Recognition of a Listeria UspA domain by a helical minibinder

The target is a UspA domain-containing protein from Listeria, possibly a single domain of it: MDKYNRILVAIDGSEPAKLAFEKGLELALKLDGVLGIASIVDIRAFSPNVSYDGSLEEKAELELKGNVNEYAEEARAKGVKQVETFVAKGNPKILLSTDIPAEFQADLIICGATGMNRVEKLVLGSVSSYIMAHAICDTLIAR

The starting design is a minibinder of 93 residues: SPVAMVKAVRKLQKDAFKELAQKLPGVSEEQKKKIADRMVLRGDSVYADYAESPDPQKMVDALKEVAHAFAGPSPEVDARIEELAAAILAVQQ

Folding the sequences together gives this model.
Amino acid sequence: MDKYNRILVAIDGSEPAKLAFEKGLELALKLDGVLGIASIVDIRAFSPNVSYDGSLEEKAELELKGNVNEYAEEARAKGVKQVETFVAKGNPKILLSTDIPAEFQADLIICGATGMNRVEKLVLGSVSSYIMAHAICDTLIAR
Amino acid sequence: SPVAMVKAVRKLQKDAFKELAQKLPGVSEEQKKKIADRMVLRGDSVYADYAESPDPQKMVDALKEVAHAFAGPSPEVDARIEELAAAILAVQQ
């Protein structure tokens, strides 16, 4: 009945994503859990008219694979015994709330806040907000 | 389940977009598959928008926009997308 044995972290290379990775790493170490690291090429950023053959999306995917592998190596070096990586193309809302969590069998999804506005109110990106509303398991916003 | 729903919708989209891609002239079978797969990826985004804020007509219009970008506008393309959208809405039941 222990919670958070399979912790999934969403990474986009931003500072909030790095904080999400650090929280996931901390929890995986403390709970002796499996860490999943996911990054998505958001195909909404690529117009069919500009990238008709999909080569720009594929190039971005290779770059994200490299970034995710660096995080995975760091987690293993720090003592996480099992690290799984997920890089895919598509809509991050669907992929990070349903597809990847189901494949990984996540029981926690960690994503980062975008920041705070000038009244110190938490600002969430549209993907983080969607994950909170639609994820198949518990979510945590790292800040 | 949300996972089963997403998979069912994606299957319907795969079937429809494969059919549209097969009609593209002067394109290899490998490229037809890549084009169909790319349309499915964009269809996932359309479905994500629908799931977040349901509006059947917006879903139809957005799916047509995807199909038009790859297969061009035509009454035949539009009719197939309307059939796809109706099937997606039926799965929501």

The site on the target combines a stretch running from I43 through P48 to E57, the region from K89 to A102, and a helix bearing Y130 and H134. The starting binder sets helix 1 against I94, D99 and A102, with its R10 paired to D99. Helix 2 lies along I43 and N91, the following loop reaches K93 and Y130, and helix 3 meets P48. Nothing here was measured, and every structure and effect on binding is a computational prediction.

Each variant is compared with the parent sequence, meaning the best design so far. Changes always name binder residues.

The first variant combines R42V and A48M in helix 2. R42 hydrogen-bonds to the backbone of target I43 and F46, rests against I43 and P48, and forms a salt bridge with E57, while A48 touches target I94. The variant is expected to be a far weaker binder, and the model cannot place it reliably. Valine lacks arginine's reach and polar end, and methionine may crowd I94, but either change could be responsible.

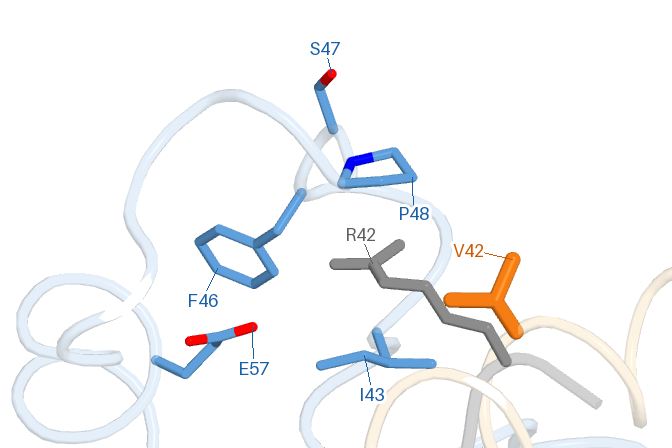
R42V beside target I43, F46, P48 and E57, with the old side chain gray, the new one orange and target residues blue, as in all the close-ups. These views use one predicted model apiece and draw its polar contacts as dashes; the text goes by what most predictions agree on, which may be fewer bonds.

V6A shortens a helix 1 side chain that lies against target I94. The change is predicted to be strongly deleterious, and no dependable complex emerges. Losing two methyl groups probably leaves a gap in the hydrophobic contact that seats this helix.

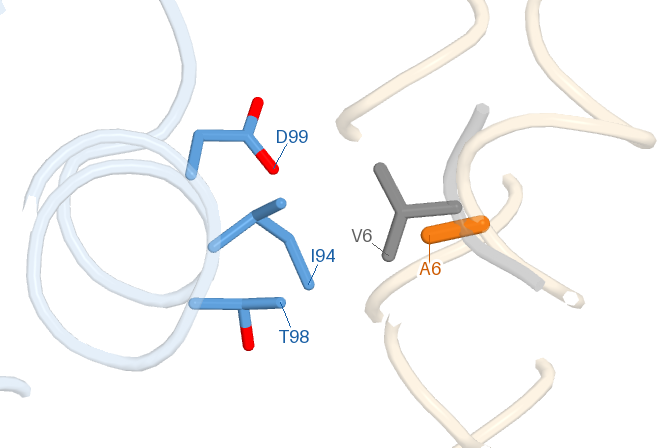
V6A near target I94, T98 and D99.

In helix 3, A69R replaces an alanine touching target P48. The effect is predicted to be neutral, and the parent stays. Arginine keeps the contact but finds no partner for its charge, and the salt bridge from binder R42 to target E57 disappears.

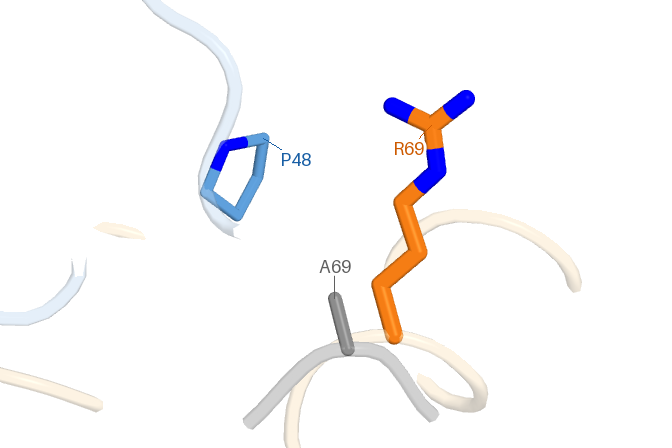
A69R beside target P48.

P2R, E52D and A69Q are made together. P2 grazes target T98, E52 pairs with K93 and leans on Y130, and A69 touches P48. This variant is expected to be a stronger binder and becomes the parent sequence. R2 hydrogen-bonds to target Y130 and lies against H134, D52 hydrogen-bonds to H134, and Q69 only skims P48. Binder D49 takes over the pairing with K93, V6 shifts from I94 to T98, and R42 loses its bridge to E57. The new polar contacts around H134 plausibly help, although the credit cannot be divided.

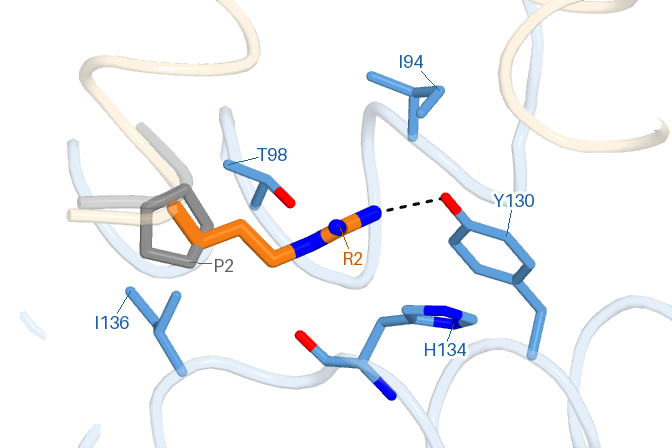
P2R near target T98, Y130, H134 and I136.

The next variant carries R42F and A86K. R42 still bonds to the backbone of target I43 and F46 and touches P48, whereas A86, in helix 4, makes no lasting contact. By the model the variant is more likely to bind, and both changes are carried forward. F42 lies against I43 and P48, and K86 stays clear of the target. An aromatic ring suits isoleucine and proline neighbors, so it may more than repay the lost hydrogen bonds, though a contribution from K86 is not excluded.

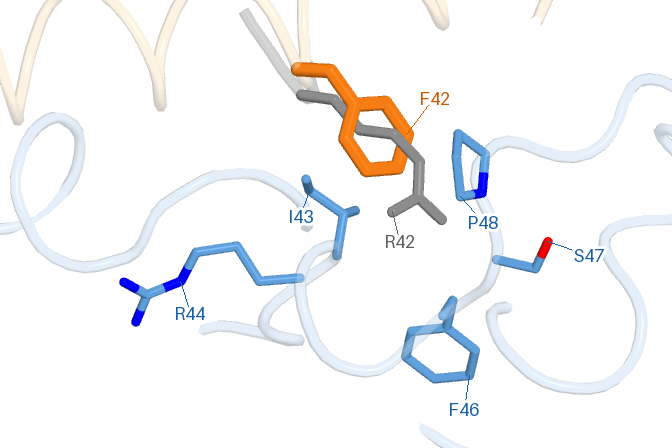
R42F among target I43, F46, S47 and P48.

D49W replaces a helix 2 aspartate that, in this parent, only brushes target K93. The change is predicted to be deleterious. Tryptophan finds no stable contact, and binder V3 comes away from A102. Even a loosely placed negative charge may suit the neighborhood of a lysine better than a bulky ring does.

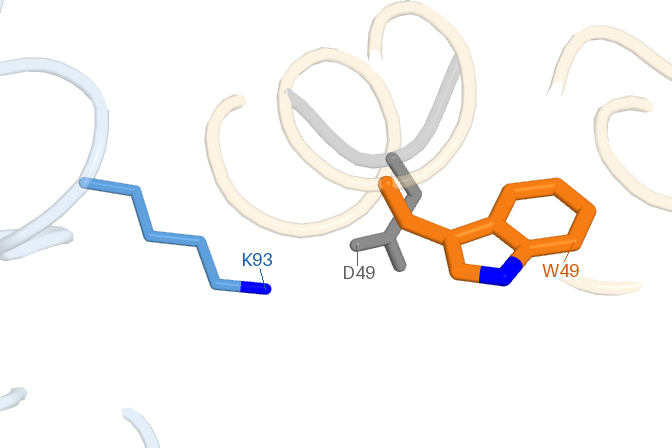
D49W near target K93.

D52F alters the loop residue that touches target Y130 and hydrogen-bonds to H134. The model makes this variant more likely to bind, and it is the new parent. F52 rests against both rings, while binder V6 returns to I94, Y47 joins it there, and S45 gains a backbone hydrogen bond with N91. Covering two aromatic side chains with a third probably yields more than a hydrogen bond that must compete with water.

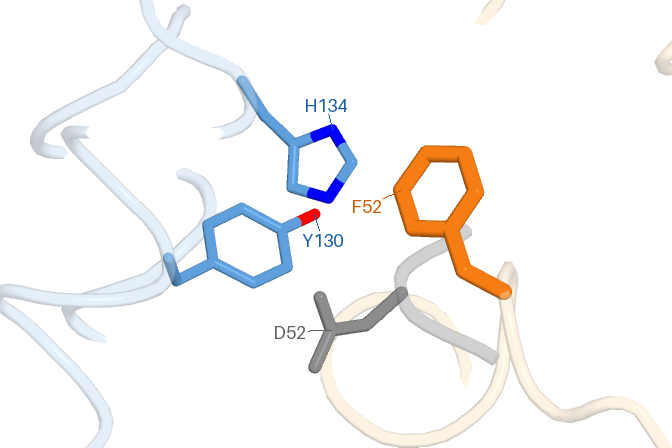
D52F beside target Y130 and H134.

F42Y and S45A each move the hydroxyl content of helix 2, one adding a group and the other removing it. F42 now nestles among target I43, F46, S47 and P48, and S45 touches I43 and hydrogen-bonds to N91. A weaker binder is expected. Y42 gains a hydrogen bond to E57 but loses touch with F46 and S47, and A45 keeps only the backbone bond with N91. Poorer seating of the ring, loss of the serine's bond, or both could account for the result.

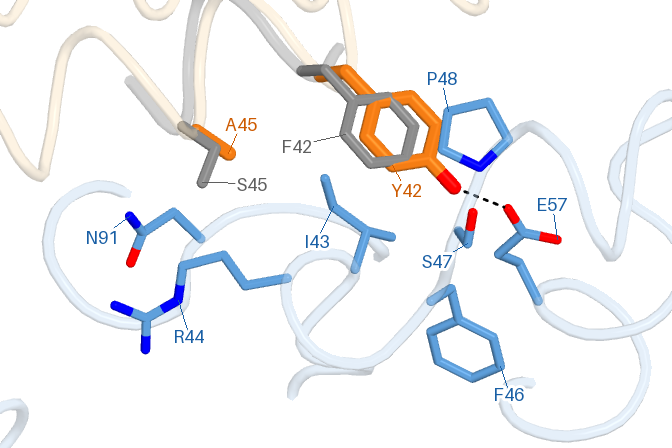
F42Y and S45A with target I43, F46, S47, P48, E57 and N91.

L41R is paired with F52A, changing the leucine that meets target I43 and the ring that covers Y130 and H134. The pair is predicted to be highly deleterious. R41 still touches I43 but brings its positive charge close to target K89, and A52 retains only Y130. Charge repulsion and lost aromatic contact are both credible causes.

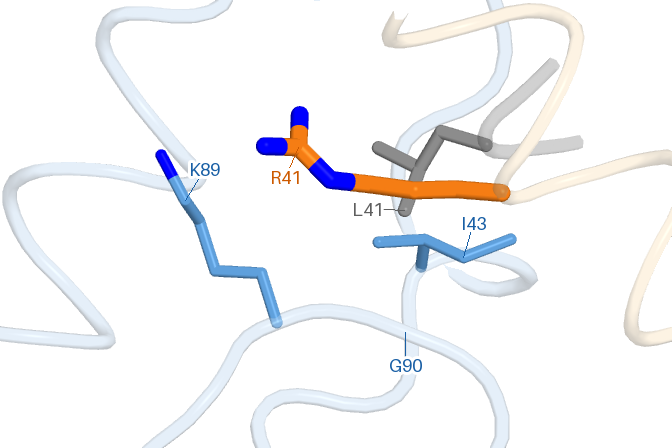
L41R near target I43, K89 and G90.

R2P restores the starting proline, alongside Q69E. In the parent, R2 lies against target H134 and hydrogen-bonds to its side chain and backbone, and Q69 touches P48 and N49. This variant is less likely to bind, by the model. P2 contacts I136 instead of H134, while E69 keeps P48 and forms a backbone hydrogen bond with N49. Proline's inability to donate hydrogen bonds is a reasonable explanation, but the added negative charge at 69 may also matter.

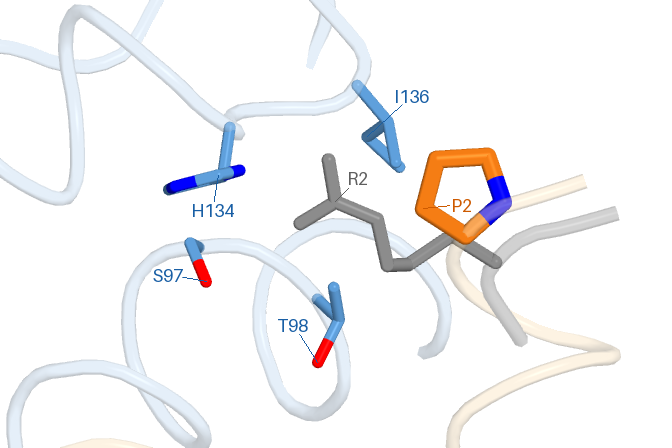
R2P near target T98, H134 and I136.

K34R and L41W both enlarge helix 2 side chains. K34 has no persistent partner, and L41 sits against target I43. The variant is expected to be a weaker binder. R34 reaches target D53 and W41 spreads over I43, K89 and G90, yet binder V6 and Y47 leave I94 and S45 loses its backbone bond with N91. The extra bulk may lever the binder away from contacts worth more than those it adds.

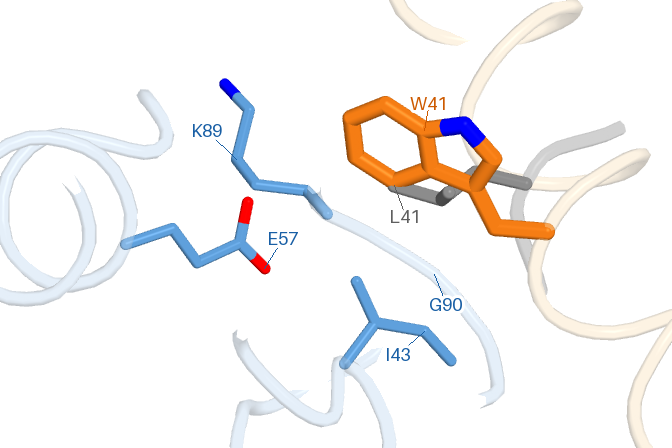
L41W with target I43, E57, K89 and G90.

F70I exchanges the helix 3 ring that lies against target P48 and N49 for a branched aliphatic group. The model finds the variant much less likely to bind and gives it no trustworthy position. Hydrophobicity alone seems insufficient here. A flat aromatic face fits well against proline, and the ring may also support the binder's own fold.

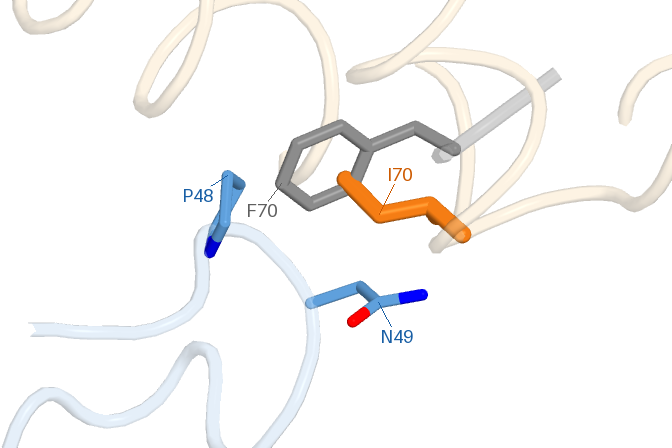
F70I near target P48 and N49, with the variant overlaid on the parent's pose.

R38Q comes with F52D. R38 hydrogen-bonds to the backbone of target S47 and P48, touches P48 and Y52, and forms a salt bridge with E57, while binder F52 covers Y130 and H134. A much weaker binder is expected. Q38 makes only glancing contact with target I43 and Y52, and D52 resumes its hydrogen bond to H134. Aspartate has already fared worse than phenylalanine at 52, and removing the arginine's network probably compounds the loss.

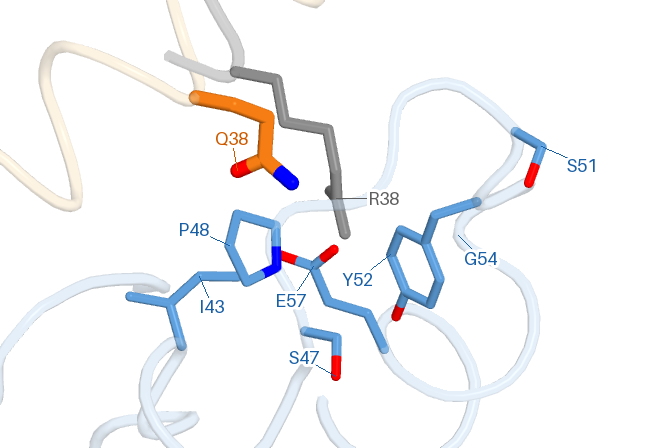
R38Q with target I43, S47, P48, Y52 and E57.

K18R changes a helix 1 lysine that has no regular contact with the target. The prediction is neutral, and the parent is kept. Arginine also stays out of the interface and preserves the charge, leaving little to distinguish the two.

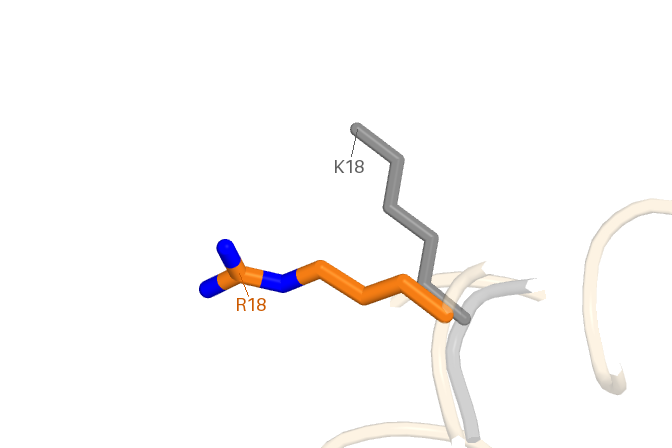
K18R, with no target residue close enough to be drawn.

L41Q puts an amide of similar size in place of the leucine against target I43. The change is predicted to be severely deleterious. Glutamine still touches I43, so the pattern of contacts does not explain the drop. A likely cost is partly burying a polar group against a side chain that offers it no hydrogen bond.

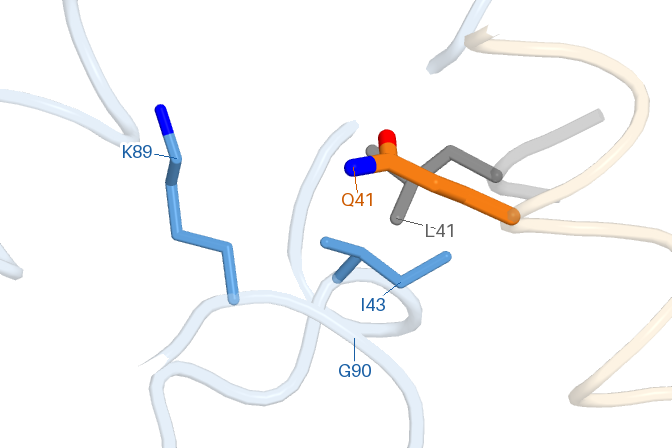
L41Q near target I43, K89 and G90.

A4E adds a charge to helix 1, where A4 does not engage the target. The variant is about as likely to bind as its parent, by the model, and is not adopted. E4 likewise has no partner and presumably faces solvent. Binder R38 loses touch with target Y52, at no evident cost.

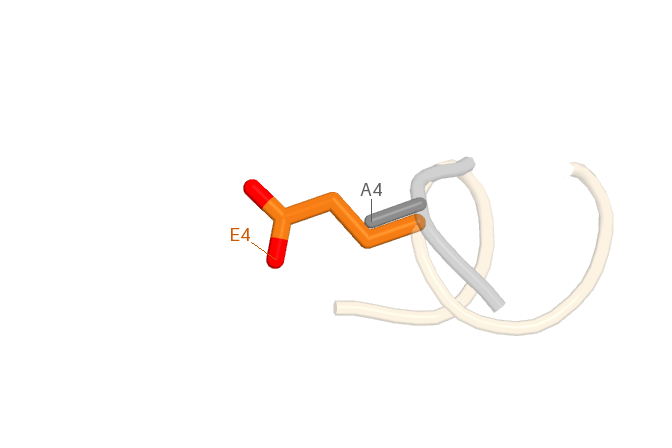
A4E, with no target residue near enough to appear.

V3I extends a valine that lightly brushes target T98 and A102. The change is predicted to be neutral, so valine remains. Isoleucine settles more firmly against A102, but this small contact at the edge of the site apparently adds little.

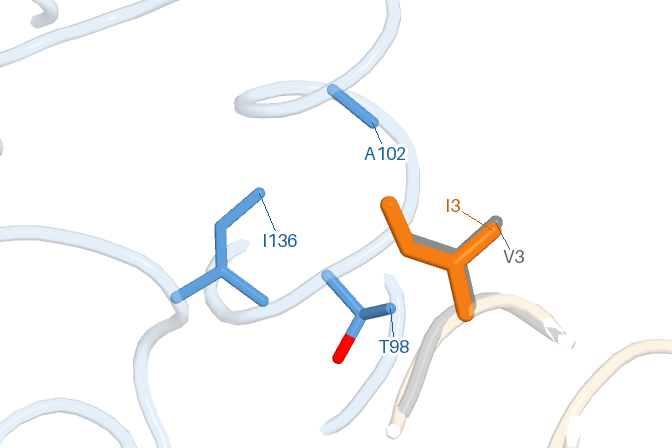
V3I near target T98, A102 and I136.

K14E, F52D and F70I are combined. K14 has no stable contact, F52 covers target Y130 and H134, and F70 meets P48 and N49. The variant is far less likely to bind, by the model, which settles on no reliable arrangement. F70I had this effect alone and could be sufficient, so nothing can be concluded about K14E.

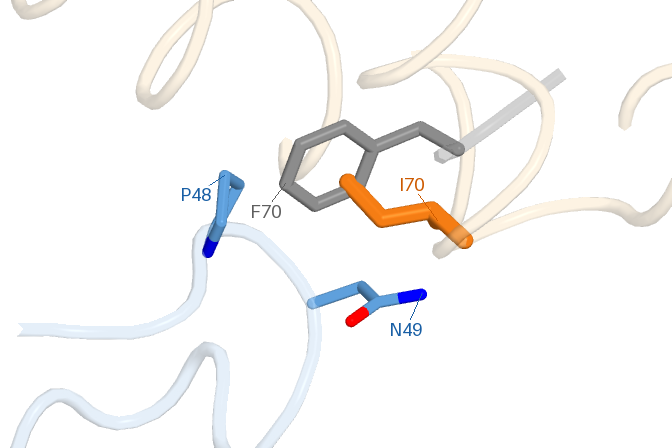
F70I beside target P48 and N49, with the variant superimposed on the parent's pose.

D44E lengthens a helix 2 aspartate that just reaches target I94. The result is expected to be a far weaker binder. Glutamate touches I94 just as lightly, and the only other difference is a new contact between binder V3 and target I136. The contacts leave this large effect unexplained.

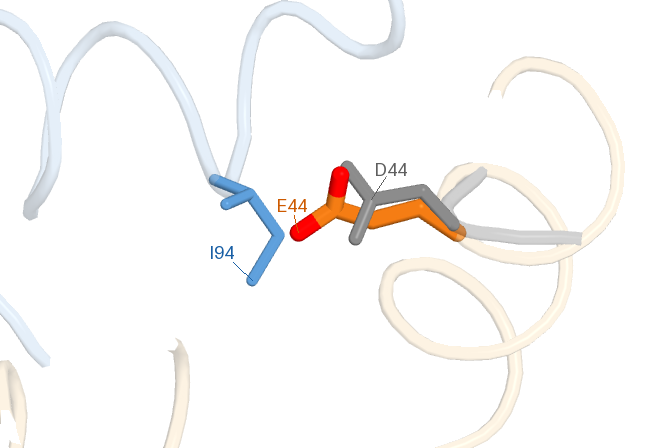
D44E near target I94.

The best design overall is the parent established by D52F, which differs from the start by P2R, R42F, E52F, A69Q and A86K. It is expected to be a far stronger binder than the starting design, and its interface is predicted with confidence. Its sequence is: SRVAMVKAVRKLQKDAFKELAQKLPGVSEEQKKKIADRMVLFGDSVYADYAFSPDPQKMVDALKEVAHQFAGPSPEVDARIEELAKAILAVQQ

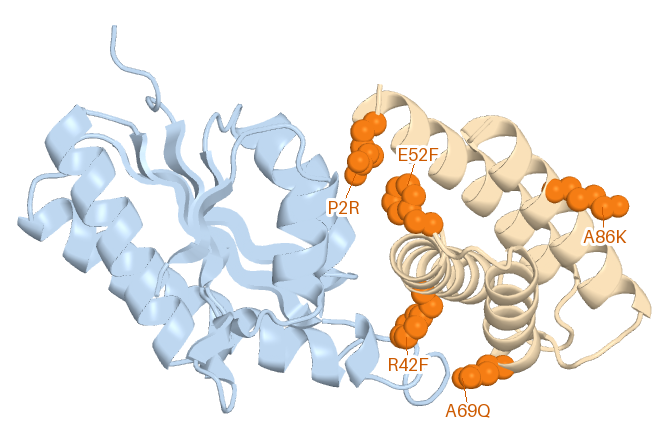
The whole final complex, with the target pale blue, the binder pale orange and the side chains that differ from the start as orange spheres.

For this target, the predictions favor well-fitted nonpolar contacts across the site. The clearest cases, each supported by a single change, are valine at binder position 6 against target I94, leucine at 41 against I43, phenylalanine at 52 against Y130 and H134, and phenylalanine at 70 against P48 and N49. Phenylalanine at 42, between I43 and P48, also appears favorable, though it was tested only alongside other changes.

Polar groups are favored where they have definite partners. Binder D49 pairs with target R44 and K93 in the final model and is best kept. With less direct support, so are R2 at H134, R38 at E57 and the loop backbone, and S45 at N91. The bridge from R10 to target D99 is present but untested. Position 44 prefers aspartate to glutamate for reasons that remain unclear, while 3, 4, 18 and 69 tolerate the single changes tried. The predictions argue against shrinking the side chain at 6, removing the rings at 52 or 70, making 41 polar or placing tryptophan at 49, and more tentatively against bulk or positive charge beside target K89.